# Reshaping a nanobody against a DUF2493 protein

The nanobody studied here covers a helix near the start of its target and a strand at the far end of the chain, which lie side by side in the fold. The target is a DUF2493 domain-containing protein from Enterobacterales.

Target sequence: MRVLICAGRFYADIHSVTRVLDLYHQSIAISVVIHGGHQSLGGVIEGWARENSAHVVRYPANWSLYGKYAEIRRNLFMLEDSQPELLLAFPGGEDTADCIKLARNAGIKVIEVEI

Starting nanobody: QVQLVESGGGLVQAGGSLRLSCAASGFTSPPKETHWYRQAPGKEREWVAAIILASGTTHYADSVKGRFTISRDNAKNTVYLQMNSLKPEDTAVYYCNVLQIPSETIVRFYWGQGTQVTVSS

Computed backbone of the complex, before any changes:
Amino acid sequence: MRVLICAGRFYADIHSVTRVLDLYHQSIAISVVIHGGHQSLGGVIEGWARENSAHVVRYPANWSLYGKYAEIRRNLFMLEDSQPELLLAFPGGEDTADCIKLARNAGIKVIEVEI
Amino acid sequence: QVQLVESGGGLVQAGGSLRLSCAASGFTSPPKETHWYRQAPGKEREWVAAIILASGTTHYADSVKGRFTISRDNAKNTVYLQMNSLKPEDTAVYYCNVLQIPSETIVRFYWGQGTQVTVSS
Repeated sequence: MRVLICAGRFYADIHSVTRVLDLYHQSIAISVVIHGGHQSLGGVIEGWARENSAHVVRYPANWSLYGKYAEIRRNLFMLEDSQPELLLAFPGGEDTADCIKLARNAGIKVIEVEI
Repeated sequence: QVQLVESGGGLVQAGGSLRLSCAASGFTSPPKETHWYRQAPGKEREWVAAIILASGTTHYADSVKGRFTISRDNAKNTVYLQMNSLKPEDTAVYYCNVLQIPSETIVRFYWGQGTQVTVSS
């Protein structure tokens, strides 16, 4: 299963991320984790992938090229290119909301994590 | 409304025992997991133990294996952490955390407010 993870820039609860990944990995084996290069959680997501023999795909935003549209452009490309089967959406702001909207429009199942 | 209340903390001498309780109320559907965490001053929060409520399966951090036992009382909606052979290193605020899946599209976590455990040498 290909899983996309979105979280707010300041979301720092590493345990919630690994617990939710473990929960879904036990149900259907996660083979690919996809993320947008979250500064603090990116390392946690990639560490989890190593421990579980999953592939990692990272989609950083290009701020120098697109400026204020960098995250919007990245989200469109990320969903088209990576073809996620599930979105795990952690608490976040406008970028996370955009990710949720795009995933729902593409018919991708969205799991919202609430704290 | 959901509430988690930890209790049973206190001051104890090294080698002593304490039993912590995490009492849950207000859940409309049964929670899936209860975990205990602890946090010492100036340190990051550390995972301690877990129980999977459906299966009764338990898991422990290496630092507490053989000394701590997590258990449940379904009639009281309460999870316990029996802490034996306590060491000064076990001094921390202990938090319970509950995972619930209220629908196919929502995963929800709840935290208690914590109970202080102090182990004197």

All structures and effects on binding described here come from computation, and none from experiment. Numbering is sequential along each chain rather than following an antibody scheme, and residues belong to the nanobody unless marked as the target's.

At the outset, CDR3 runs along the target's strand, making backbone hydrogen bonds to its Glu112 and Glu114, while Glu33, His35 and Asn97 meet Arg19 on the target's helix. Each trial alters the reference, the best design so far.

## Trial 1: Thr108 and Met109

CDR3 receives threonine in place of Arg108 and methionine in place of Phe109. The arginine forms a salt bridge with target Glu114, and the phenylalanine lies against target Ser16, Arg19, Val20, Val113 and Ile115.

Predicted binding is weaker. The salt bridge disappears, and methionine keeps the backbone hydrogen bond but packs only on target Ser16. A flexible chain probably fills the space between helix and strand less well than a ring.

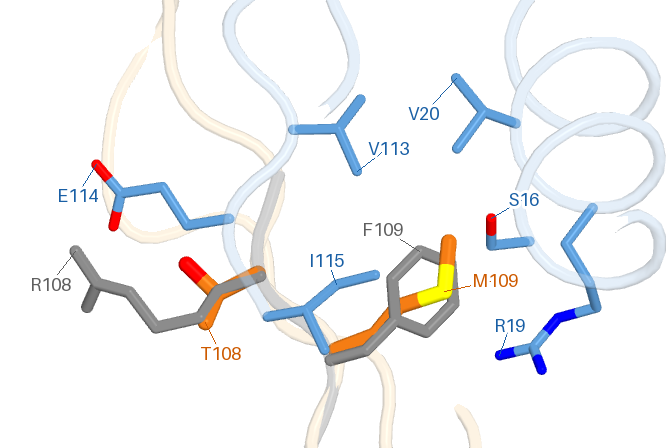
Thr108 and Met109 near target Ser16, Val20 and Glu114, with old side chains gray, new ones orange and target residues blue. The close-ups each come from a single predicted structure, whose polar contacts are dashed; some don't hold up in repeat predictions, and the text doesn't count them.

## Trial 2: Tyr108 and Leu109

The same salt bridge and ring contacts are tested with tyrosine in place of Arg108 and leucine in place of Phe109.

This design ranks far lower. Tyrosine touches target Glu114 without pairing with its charge. Leucine reaches target Ser16 and Arg19 but misses Val20, Val113 and Ile115, suggesting that hydrophobicity alone is insufficient here.

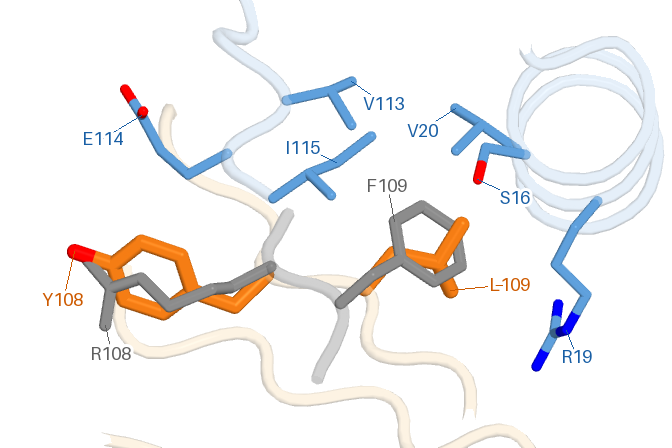
Tyr108 and Leu109 with target Ser16, Arg19 and Glu114.

## Trial 3: Ser52 and Val102

This trial puts serine in place of Ile52 in CDR2 and valine in place of Pro102 in CDR3. Neither original residue touches the target steadily.

The pair is predicted to strengthen binding, and both changes enter the reference. The new residues make no steady contact either. Elsewhere, Leu99 gains packing on target Arg19 and Val20, and Lys32 a hydrogen bond to target Gln26, while Glu33 loses its salt bridge. The benefit may be indirect, perhaps through altered loop shape.

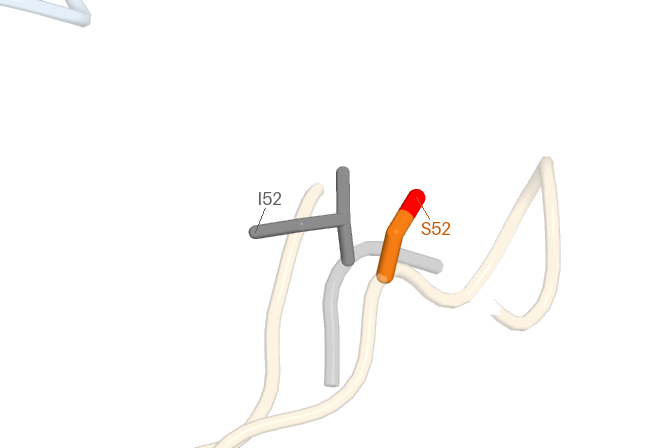
Serine in place of Ile52, with the old binder laid onto the new pose.

## Trial 4: Tyr99 and Gln108

Next come tyrosine in place of Leu99, a CDR3 residue resting on target Arg19, Val20 and Leu23, and glutamine in place of the salt-bridging Arg108.

The design ranks lower. Tyrosine loses target Val20, and glutamine trades the salt bridge for a hydrogen bond to the backbone of target Glu114. The ring may fit the helix less closely than leucine does.

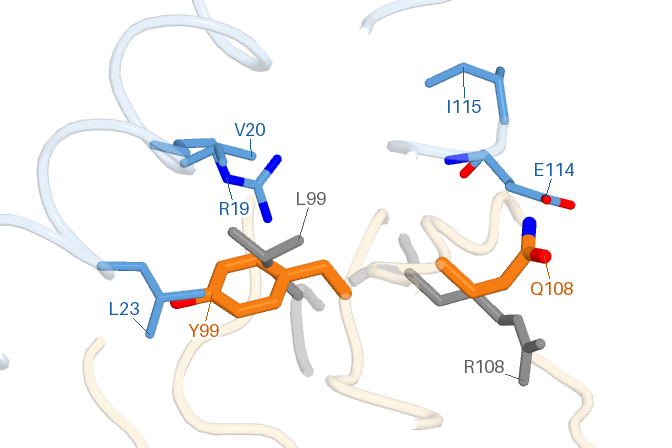
Tyr99 and Gln108 with target Val20, Leu23 and Glu114.

## Trial 5: Arg99 and Lys108

With arginine in place of Leu99 and lysine in place of Arg108, the helix contact becomes charged and the partner of target Glu114 stays positive.

Predicted binding is much weaker, and no reliable bound arrangement emerges. Plausibly, a positive charge is ill suited to a greasy patch beside target Arg19.

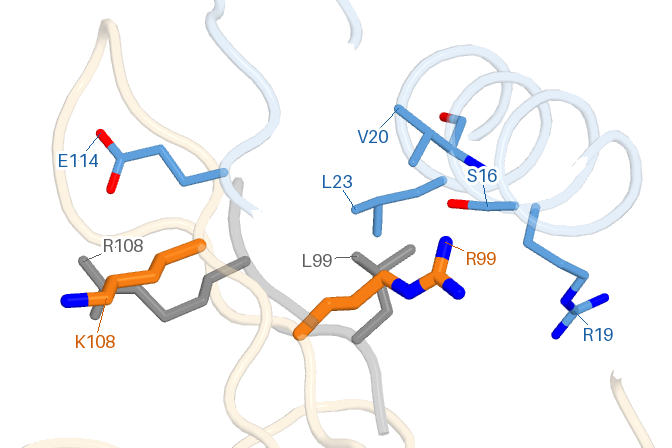
Arg99 and Lys108 with target Arg19, Leu23 and Glu114.

## Trial 6: Arg32 and Tyr108

In CDR1, Lys32 touches target Leu23 and hydrogen-bonds to target Gln26. Arginine in place of Lys32 is combined with tyrosine in place of Arg108, the partner of target Glu114.

Together they are predicted to weaken binding greatly. Arg32 keeps only the Leu23 contact, and Tyr108 packs on target Glu114 and Ile115. That packing apparently cannot repay the loss of both polar interactions.

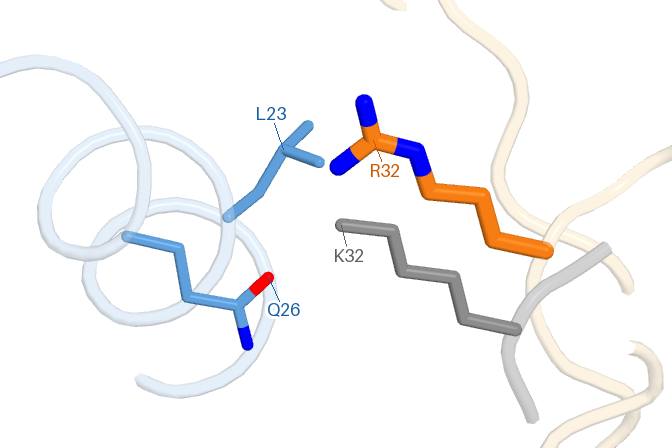
Arginine in place of Lys32, with target Leu23 and Gln26.

## Trial 7: Ile29 and Ser54

Two positions without steady target contacts change: isoleucine in place of Ser29 in CDR1, and serine in place of Ala54 in CDR2.

Predicted binding is essentially unchanged, and the reference stands. Both new residues also stay clear of the target, which probably explains the indifference.

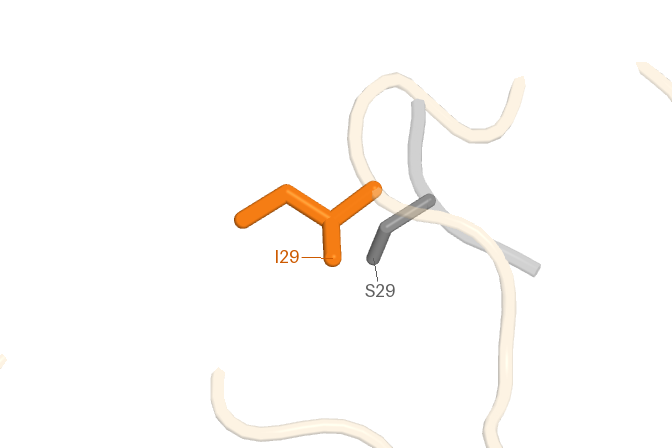
Isoleucine in place of Ser29, with no target residue close enough to draw.

## Trial 8: Thr107 and Thr108

The CDR3 strand takes threonine in place of both Val107, which packs on target Tyr24, Ile111 and Val113, and the salt-bridging Arg108.

The design ranks about level with the reference and is not kept. Thr107 hydrogen-bonds to target Tyr24 and Thr108 to target Glu114, while the backbone pairing persists. These bonds may offset the lost packing and charge, so the salt bridge appears replaceable in this setting.

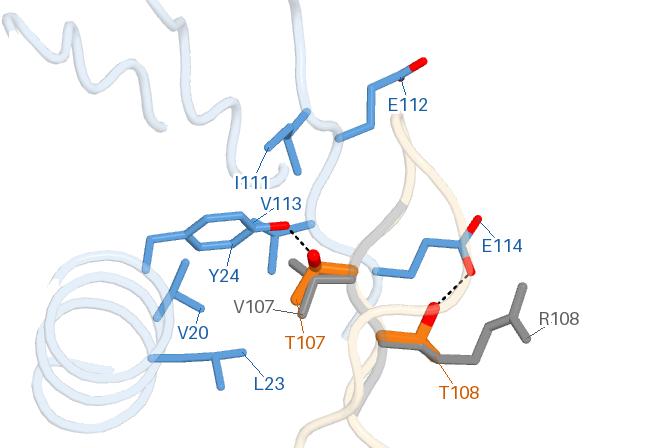
Thr107 and Thr108 with target Tyr24, Ile111 and Glu114.

## Trial 9: Phe99 and Asn105

Phenylalanine in place of Leu99, on the target's helix, accompanies asparagine in place of Thr105, whose backbone bonds to target Glu112.

Predicted binding weakens. Asn105 keeps that bond and adds another to the backbone of target Val110. Phe99, like tyrosine earlier, misses target Val20, and Ile101 leaves target Tyr24, hinting that a ring disturbs the neighboring packing.

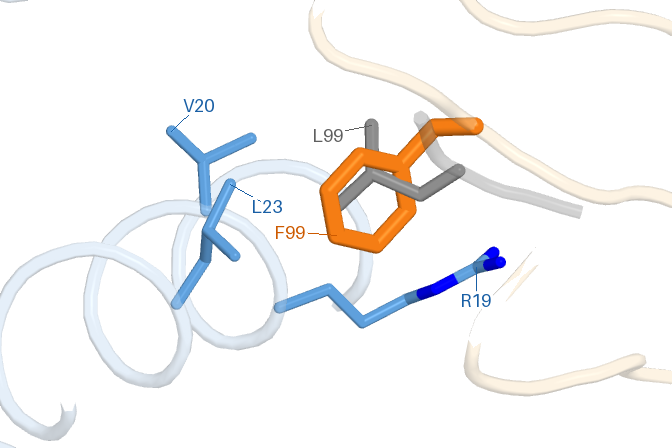
Phenylalanine in place of Leu99, with target Arg19, Val20 and Leu23.

## Trial 10: Ile107 and His109

Both Val107 and Phe109 pack between the target's helix and strand. This design has isoleucine in place of Val107 and histidine in place of Phe109.

It ranks far lower. Isoleucine adds contact with target Val20. Histidine hydrogen-bonds to target Ser16 and retains Ile115, but loses Arg19, Val20 and Val113. A smaller, polar ring is probably a poor match for the valines.

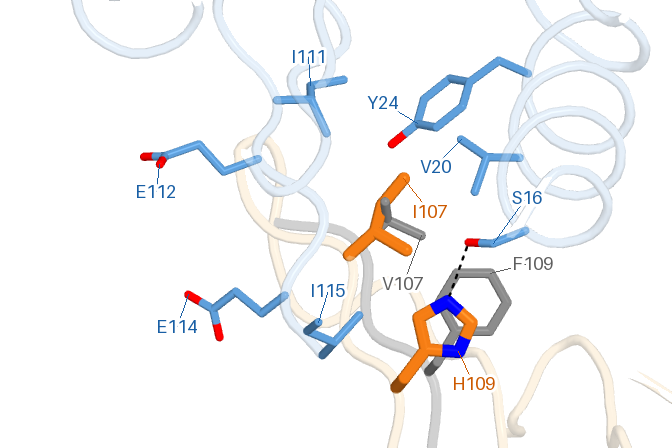
Ile107 and His109 with target Ser16, Val20, Tyr24 and Ile115.

## Trial 11: Met106 and Ile107

Here methionine in place of Ile106, which leans on target Glu114, joins isoleucine in place of Val107, which touches target Tyr24, Ile111 and Val113.

These changes are predicted to weaken binding. Methionine keeps the Glu114 contact, but Ile107 misses target Val113 and Ile101 loses target Tyr24. The extra bulk may impair the fit.

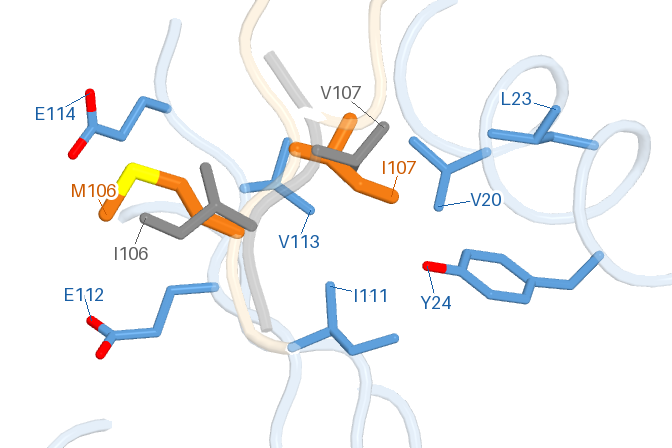
Met106 and Ile107 with target Tyr24, Val113 and Glu114.

## Trial 12: Pro106 and Ile109

The strand now carries proline in place of Ile106, beside target Glu114, and isoleucine in place of Phe109, which spans helix and strand.

Predicted binding is far weaker. Proline touches target Glu112 and Glu114, while isoleucine packs only on target Ser16 and Arg19. Losing the ring's hydrophobic contacts is a likely cause, though proline may also strain the strand.

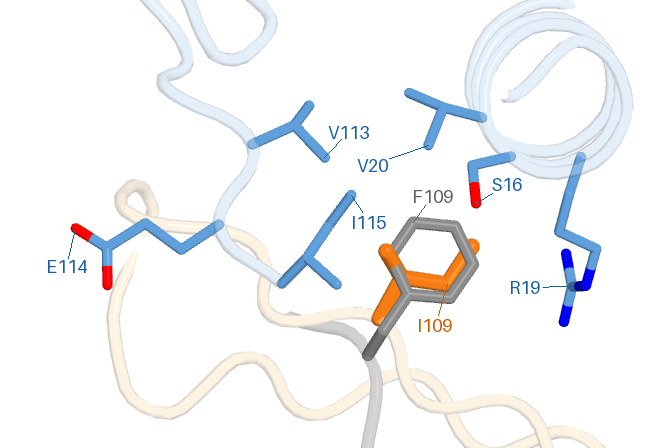
Isoleucine in place of Phe109, with target Ser16, Arg19, Val20 and Val113.

## Trial 13: Asp108 and Tyr109

Aspartate in place of Arg108 reverses the charge facing target Glu114. Tyrosine in place of Phe109 adds a hydroxyl to the ring lying on target Val20 and Val113.

The design ranks much lower, and its placement on the target is uncertain. Charge repulsion or a buried hydroxyl could each be responsible.

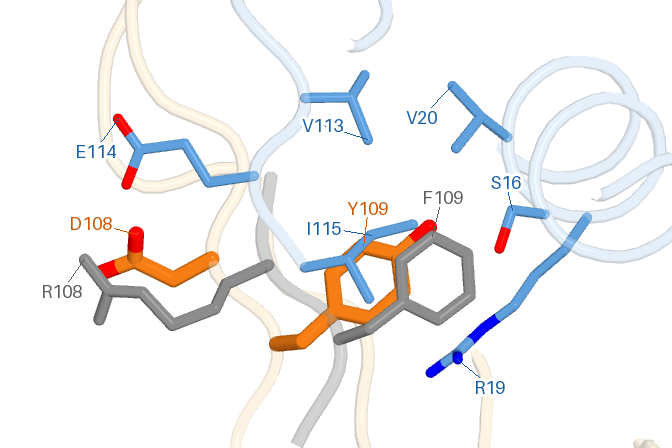
Asp108 and Tyr109 with target Val20, Val113 and Glu114.

## Trial 14: Ala97 and Ala107

Two CDR3 side chains shrink, with alanine in place of Asn97, which hydrogen-bonds to target Arg19, and alanine in place of Val107, which touches target Tyr24, Ile111 and Val113.

Predicted binding is stronger, and this design becomes the reference. Ala97 makes no steady contact, while Ala107 retains target Tyr24 and both backbone bonds. Glu33 regains its salt bridge with target Arg19, and Tyr37 switches its hydrogen bond from that arginine to target Asp13. Smaller side chains may let the surfaces settle together, although neither change can be credited alone.

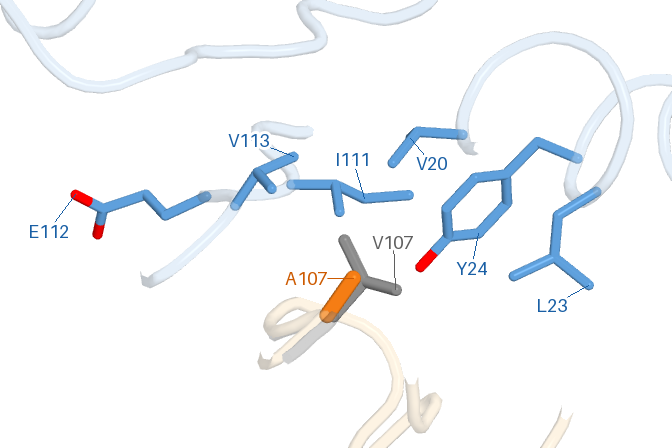
Alanine in place of Val107, with target Tyr24, Ile111 and Val113.

## Trial 15: Ser108 and Ile109

In the new reference, Arg108 still pairs with target Glu114, and Phe109 covers target Ser16, Val20, Val113 and Ile115. The changes are serine in place of Arg108 and isoleucine in place of Phe109.

They are predicted to weaken binding sharply, leaving no dependable model of the complex. Removing salt bridge and ring together probably leaves too little to anchor CDR3.

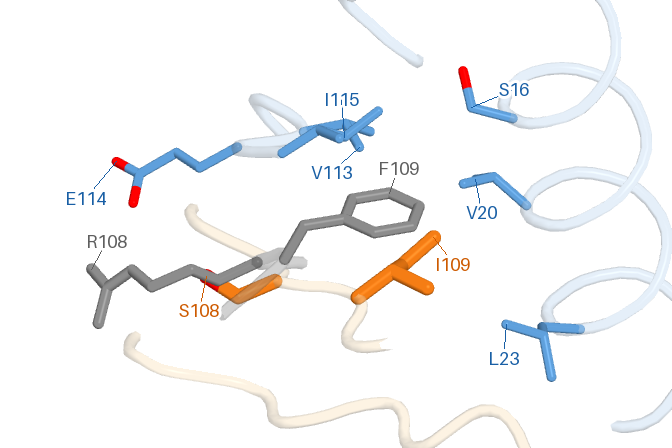
Ser108 and Ile109 with target Val20, Val113 and Glu114.

## Trial 16: Tyr108 and Leu109

Tyrosine in place of Arg108 and leucine in place of Phe109 return on the alanine-bearing reference, again replacing the salt bridge and ring.

The pair once more ranks far lower, now without a convincing bound position. The intervening changes apparently do not compensate for these losses.

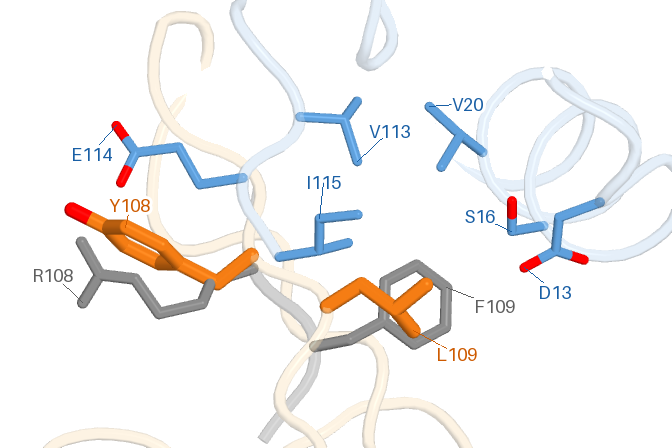
Tyr108 and Leu109 with target Ser16, Val20 and Glu114.

## Trial 17: Phe99 and Thr101

Leu99 now rests on target Val20 and Leu23, and Ile101 on target Leu23 and Tyr24. The trial puts phenylalanine in place of Leu99 and threonine in place of Ile101.

Predicted binding is much weaker. Phenylalanine preserves both contacts, but threonine only grazes target Tyr24, and Ala107 loses that residue. Reduced hydrophobic cover on the helix is a likely cause.

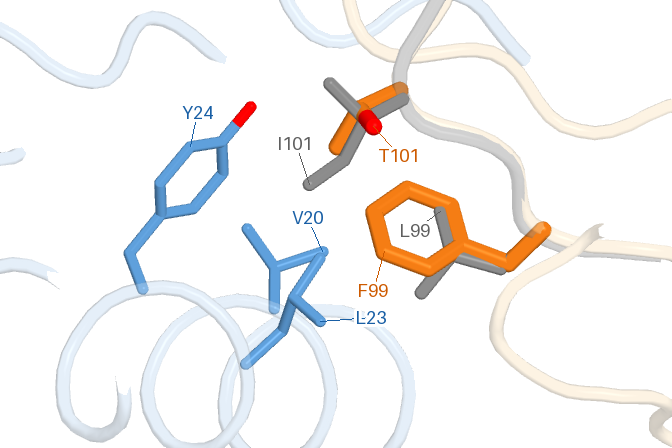
Phe99 and Thr101 with target Val20, Leu23 and Tyr24.

## Trial 18: Asp33 and Ile108

Aspartate in place of Glu33 shortens the CDR1 partner of target Arg19, and isoleucine in place of Arg108 removes the charge facing target Glu114.

The design ranks far lower and cannot be placed with confidence. Both salt bridges may be lost, one for lack of reach and one for lack of charge.

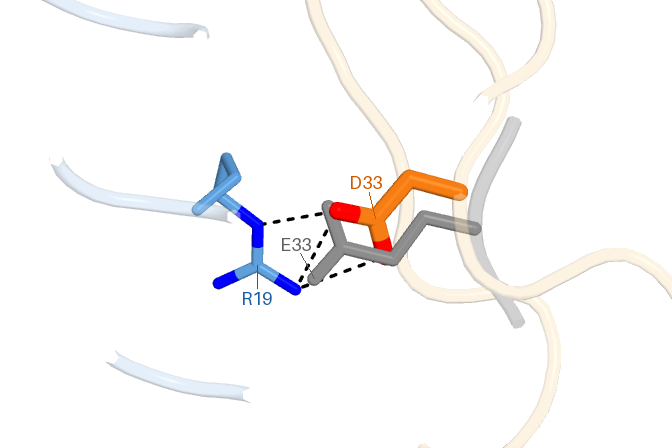
Aspartate in place of Glu33, with target Arg19.

## What this target wants from a binder

The best design comes from trial 14 and carries Ser52, Ala97, Val102 and Ala107. It ranks far above the start, and its interface is predicted with confidence.

Final nanobody: QVQLVESGGGLVQAGGSLRLSCAASGFTSPPKETHWYRQAPGKEREWVAAISLASGTTHYADSVKGRFTISRDNAKNTVYLQMNSLKPEDTAVYYCAVLQIVSETIARFYWGQGTQVTVSS

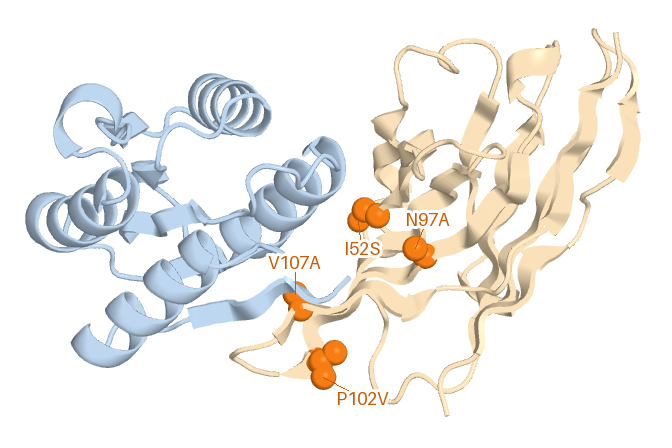
The final complex, with the target pale blue, the binder pale orange and side chains that differ from the start as orange spheres.

The predictions favor a CDR3 strand whose backbone, at positions 105, 107 and 109, pairs with target Glu112 and Glu114. Phenylalanine at 109 appears central, bridging the target's helix and strand. Every design replacing it ranks lower, although each also carries a second change. Position 107 accommodates a small residue, with alanine in the best design, while both designs with isoleucine there rank lower.

On the helix, the predictions favor aliphatic Leu99 and Ile101 over target Val20, Leu23 and Tyr24. At the margins, they favor Glu33 opposite target Arg19 and Arg108 opposite target Glu114, though threonine at 108 holds level when paired with Thr107.

The changes to avoid, judging from these paired trials, are rings or a positive charge at 99, a small polar residue at 101, acidic or bulky hydrophobic residues at 108, and giving up the phenylalanine at 109.